Engineer: A tryptophan stands out on a helix of our target, Streptomyces thymidylate kinase. How does the minibinder meet it?

Target: MNLDHAVTQHRTLIVEGCDGVGRDALLAGLARRHGYTVTRASRDLPHVDPVRPYRELLQQDGALAVDAGLVGELVYGPLRRGHSRVTWIQAFDFAEAVAERHGAFVHVTAPVHVLEDRLAARGASAAALAEIDAAVTGYDHAFSTLAEHAPVLTVEERPVSGGGPDPDPDHGEAAPEPPVASFARPFPRIRSPCRSPSRAELTGTGPKLVPHASHPHGRRLAL

Starting binder: MTREEKMEELERQFNAVFALLKEAEAKYMAAPKGSEEKREQYALMRLYRKRNMEIKYQYAALL

Predicted structure:
């Protein structure tokens, strides 16, 4: 939970959270108090490999904090467009690259009522307010999943006693791009109607492509 | 086989492998954290992604 722990362990931090969590104040603090270079990742994702710009950011020297939107696409894409432009395997590839450089993800959270109050005060649409619960649940699920591939630190923001929430404005998700099959369809379009191949045609390689990625042969049941 | 026919076949193969990737992904997500099945499905996801990148390179070579 403690951001001070993250900065002692990780020179690369990937910062994400749902709309309203106040990422800007956290990132400003990382820059000012801990000397991180803060870089905002583009939300204009490449058609074929949407995580390539993220991997390229990892080439920077020194302490790096990325204001990212990769997990945001996994969460908000389905809510707003019915699909994500980023696949889970692409997100895992990036997470493992972060782990290889001893980086971590920072999941910034806040209670739902705090998010509701902040977004309403900023004039959020009824649709944006209605999706808050689903977005919070989606981020919790996404980071629980990513934690299997990279360190994830959760930083929870709570209103102070007798005070309002942190006034730091949320990064704000840009309007979703039009529906694009960028992650599912790297080709421009299907040129002819395709006949669905049979399962045998699909699996033309041997069934032992991954001979149980877990481990050793003398597998023993937990009696 | 013509260039266009080869490109159409590569697209068909890519879509078929992507369907396998999505199936493995669903099984990955449903598998308990730390389970052998979850690791096996992740390995399949990586295999199918690698194959689809290979198909994509072959397709690009025909452009």

Analyst: Every structure and effect here comes from comparing computed models, not from measurement. That residue is target Trp88, touched by Glu25 and Met29 on the binder's first helix. Nearby, the target offers hydrophobic Ile89 and Phe92 and acidic Asp93 and Glu96.

Engineer: Does p.Phe14Gln + p.Glu25Val disrupt the binder's association with the target?

Analyst: Yes, predicted association is severely disrupted. These first-helix positions originally rest against target Phe187 and Trp88, respectively. The mutant has no reliable pose, and neither mutation can be blamed separately.

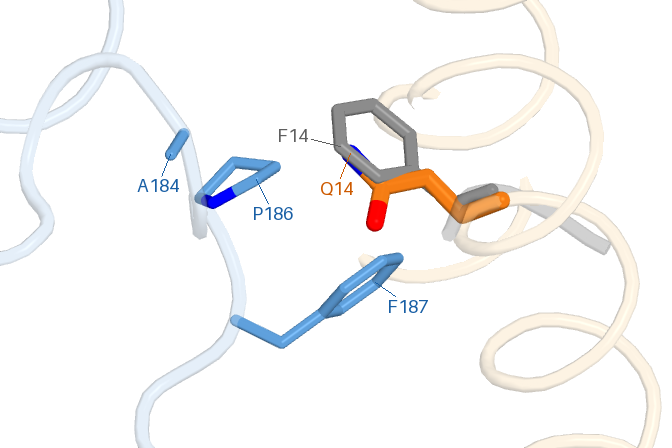
Binder p.Phe14Gln near target Pro186 and Phe187, with the old side chain gray, the new orange and target residues blue. Only one of the repeated predictions is pictured each time, with dashes for its possible hydrogen bonds; the text counts only contacts that most of the models share.

Engineer: Give me a call on p.Ala26Asp: keep, cut, or indifferent?

Analyst: Cut; predicted binding worsens. Neither residue at this first-helix position steadily touches the target. The pose shifts, adding contacts with target His141 and the Trp88 backbone, which leaves the decline unexplained.

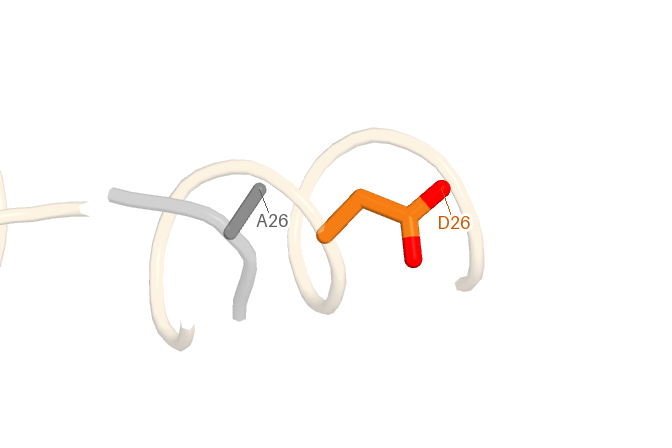
Binder p.Ala26Asp, with no target residue close enough to draw.

Engineer: Can you tell me whether p.Phe14Ala + p.Leu21Lys damages the interface?

Analyst: Yes, modelled binding suffers badly, with no dependable placement. Binder Phe14 and Leu21 lie against target Phe187 and Ile89, so removing a ring or putting charge on hydrophobic surface could each contribute.

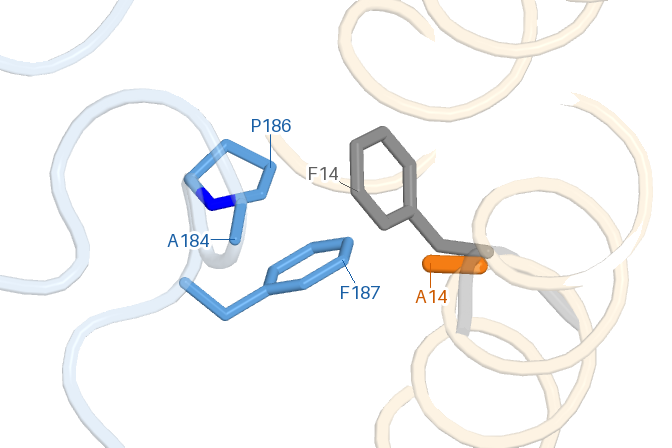
Binder p.Phe14Ala near target Pro186 and Phe187.

Engineer: Does p.Tyr28Thr disrupt association?

Analyst: Yes, drastically, in the prediction. On the binder's first helix, Tyr28 leans on target Phe92 and hydrogen-bonds to His149. Threonine is probably too short for either job, and no convincing pose emerges.

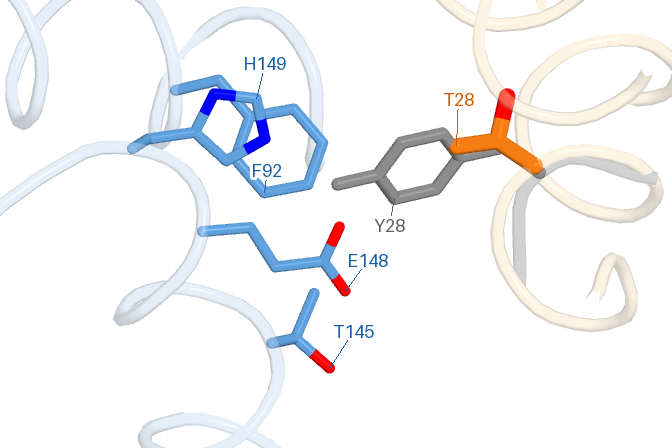
Binder p.Tyr28Thr near target Phe92 and His149.

Engineer: Your call on p.Phe18Tyr + p.Glu25Met?

Analyst: Cut; expected binding is far worse, and placement becomes uncertain. Binder Phe18 and Glu25 originally touch target Thr87 and Trp88. The added hydroxyl and the lost carboxylate cannot be judged separately.

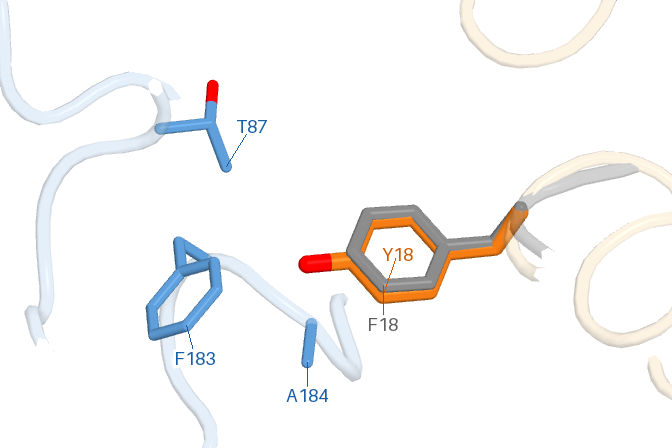
Binder p.Phe18Tyr near target Thr87 and Phe183.

Engineer: Would p.Arg39His + p.Leu44Ile damage the interface?

Analyst: Yes, predicted binding suffers greatly. Neither original residue, both on the second helix, holds a steady target contact, so the contacts don't explain why the mutant lacks a trustworthy pose.

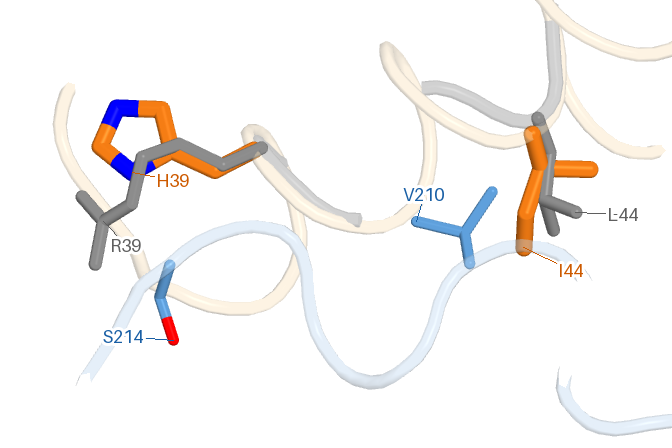
Binder p.Arg39His + p.Leu44Ile near target Val210 and Ser214.

Engineer: Does p.Tyr42Arg disrupt association?

Analyst: No, predicted association is promoted, making this mutant the incumbent. On the second helix, the tyrosine touches target Ile89, Phe92 and His149 and hydrogen-bonds to Glu96. Arginine retains Ile89 and forms salt bridges with Asp93 and Glu96, suggesting that positive charge suits this acidic patch. As the pose shifts, binder Met45 gains target Trp88, while binder Arg46 gains target Ile89 and binder Leu21 loses it.

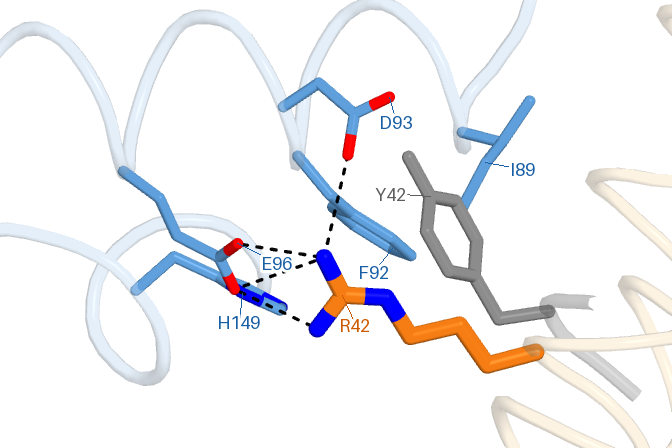
Binder p.Tyr42Arg near target Ile89, Asp93 and Glu96.

Engineer: Keep, cut, or indifferent on p.Tyr28Met?

Analyst: Cut; computed binding falls sharply, without a credible pose. Methionine is hydrophobic, but lacks the ring that meets target Phe92 and the hydroxyl for His149. Greasiness alone appears insufficient.

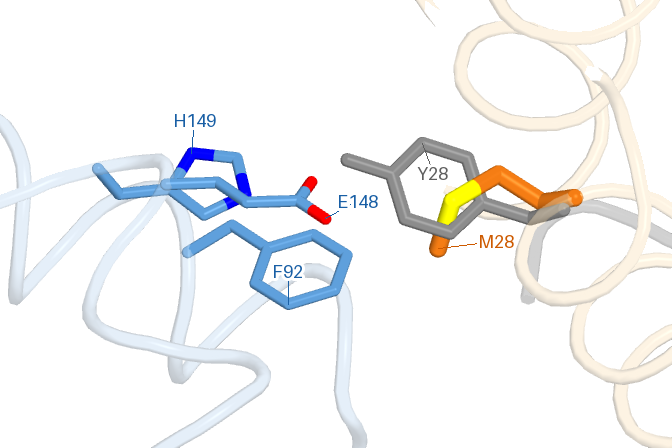
Binder p.Tyr28Met near target Phe92 and His149.

Engineer: Can you say whether p.Leu10Ser + p.Glu25Arg damages the interface?

Analyst: Yes, binding is expected to suffer heavily, and the pose is unresolved. Binder Leu10 has no stable target contact, whereas Glu25 meets target Trp88. Reversing that charge might hurt, as might serine's weaker preference for helices.

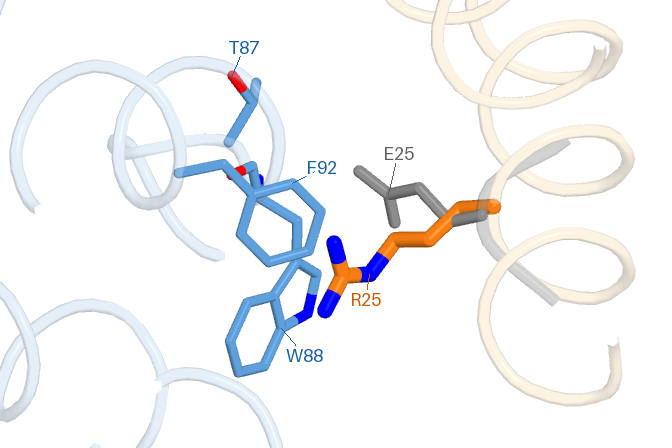
Binder p.Glu25Arg near target Thr87, Trp88 and Phe92.

Engineer: Does p.Leu21Ile + p.Ile55Val disrupt association?

Analyst: Yes, modelled association weakens. Binder Leu21 only grazes target Thr87, and isoleucine makes no lasting contact; neither residue at second-helix position 55 does either. The shifted pose even adds a hydrogen bond from binder Glu25 to the target Trp88 backbone, so the contacts offer little explanation.

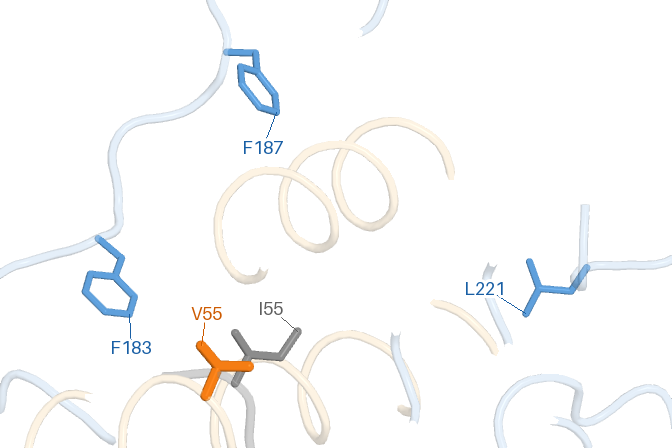
Binder p.Ile55Val near target Phe183, Phe187 and Leu221.

Engineer: Give me a call on p.Phe18Tyr + p.Ala26Asp.

Analyst: Keep; predicted binding improves, and both join the incumbent. Binder Phe18 now rests on target Ile190; tyrosine instead brushes His83 and Ser84 in a shifted pose. Binder Asp26 has no steady partner. These contacts don't explain the gain. Both mutations appear in earlier losing mutants, so context seems to matter.

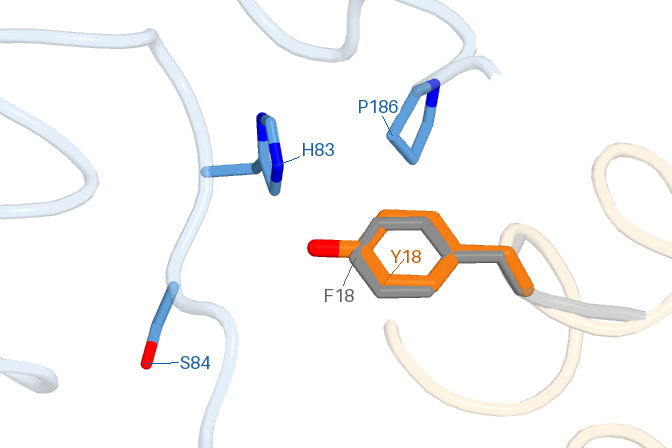
Binder p.Phe18Tyr near target His83 and Ser84.

Engineer: Would p.Lys22Glu damage the interface?

Analyst: Yes, computed binding suffers. The pose moves, but neither residue at this first-helix position consistently touches the target, so the cause is unclear.

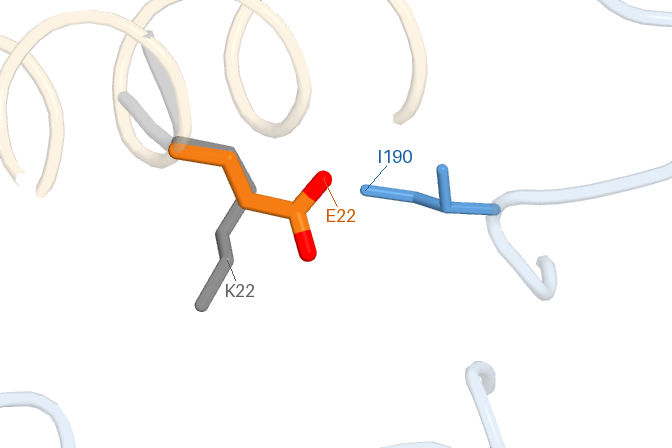
Binder p.Lys22Glu near target Ile190.

Engineer: Does p.Tyr18Phe + p.Met45Gln disrupt association?

Analyst: Yes, predicted association drops steeply, with no reliable placement. Binder Met45 nestles against target Trp88, Ile89 and Phe92, where polar glutamine plausibly fits poorly. However, binder Tyr18, lightly touching target His83 and Ser84, changes too and may share the blame.

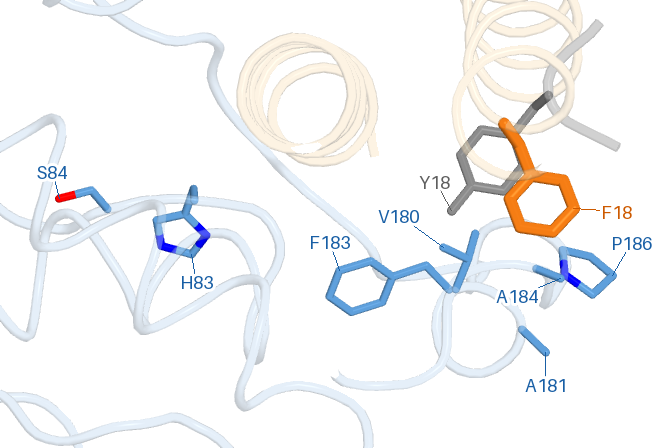
Binder p.Tyr18Phe near target His83, Ser84 and Phe183.

Engineer: Keep, cut, or indifferent on p.Tyr28Val + p.Arg46Trp?

Analyst: Cut; modelled binding is far worse, and the pose is uncertain. Valine probably cannot replace tyrosine against target Phe92 and His149. Binder Arg46 touches target Ile89 and forms a salt bridge with Asp93, which tryptophan cannot make. Given the other Tyr28 mutants, that position alone might account for the loss.

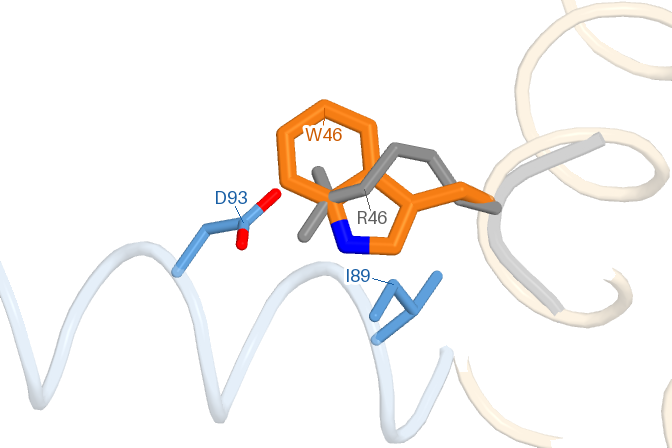
Binder p.Arg46Trp near target Ile89 and Asp93.

Engineer: Can you tell me whether p.Arg42Lys + p.Lys56His damages the interface?

Analyst: No, predicted binding roughly holds, and the incumbent stays. Binder Lys42 keeps target Ile89 and the Glu96 salt bridge, loses Asp93 and touches His149. At binder position 56, histidine trades a hydrogen bond to the target His47 backbone for packing against Val48 and Phe187. Gains and losses in the shifted pose may cancel.

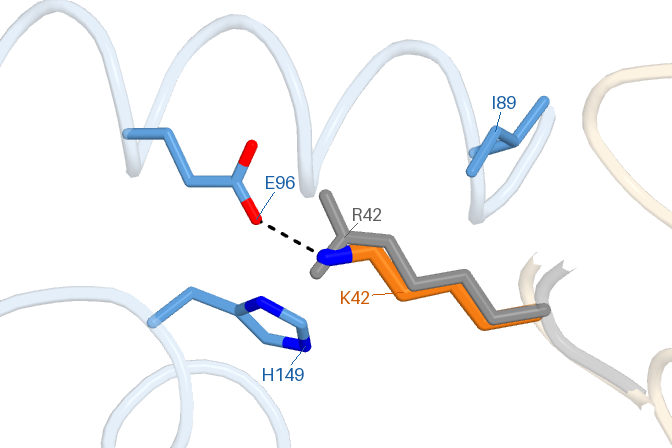
Binder p.Arg42Lys near target Ile89, Glu96 and His149.

Engineer: Does p.Arg49Ser + p.Met53Glu disrupt association?

Analyst: No, predicted association is promoted, and both second-helix mutations are kept. Binder Arg49 lies against target Thr87, Ile89 and Gln90; serine retains Thr87 and hydrogen-bonds to it. Binder Met53 touches target Val48; glutamate instead hydrogen-bonds to Gln90 and the Asp49 backbone. The pose shifts, and binder Arg42 loses its bridge to target Asp93. The new hydrogen bonds may outweigh that, though neither mutation earns separate credit.

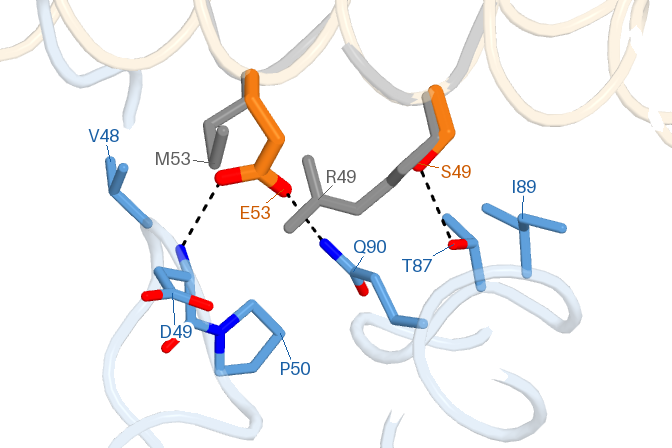
Binder p.Arg49Ser + p.Met53Glu near target Asp49, Thr87 and Gln90.

Engineer: Which design is best overall?

Analyst: The one carrying p.Phe18Tyr + p.Ala26Asp + p.Tyr42Arg + p.Arg49Ser + p.Met53Glu, predicted to bind far better than the start, with a confidently modelled interface.

Its sequence: MTREEKMEELERQFNAVYALLKEAEDKYMAAPKGSEEKREQRALMRLYSKRNEEIKYQYAALL

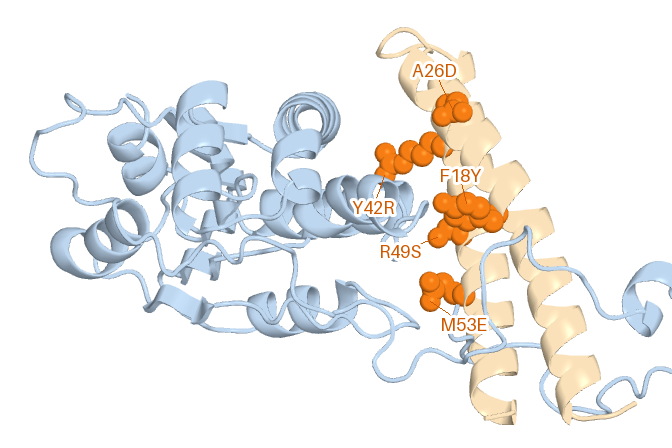
The whole final complex, target pale blue and binder pale orange, with side chains that differ from the start as orange spheres.

Engineer: What does this target want from a binder?

Analyst: The predictions favor covering target Trp88, Ile89 and Phe92. Binder Met29 and Met45 supply flexible hydrophobic side chains, Glu25 lies against Trp88 and hydrogen-bonds to its backbone, and Tyr28 offers a ring for Phe92 plus hydrogen bonds to target Glu148 and His149.

Beside that core, they favor positive side chains at binder positions 42 and 46, facing target Glu96 and Asp93. Binder Ser49, Glu53 and Lys56 add hydrogen bonds to target Thr87, Gln90 and the loop from His47 to Asp49.

They argue against smaller or nonaromatic replacements for binder Tyr28 and against reversing the charge at Lys22. Replacing binder Phe14, Glu25, Met45 or Arg46 also looks risky, though that evidence comes only from paired mutations. Avoid assuming that a position is free to change just because it doesn't touch the target.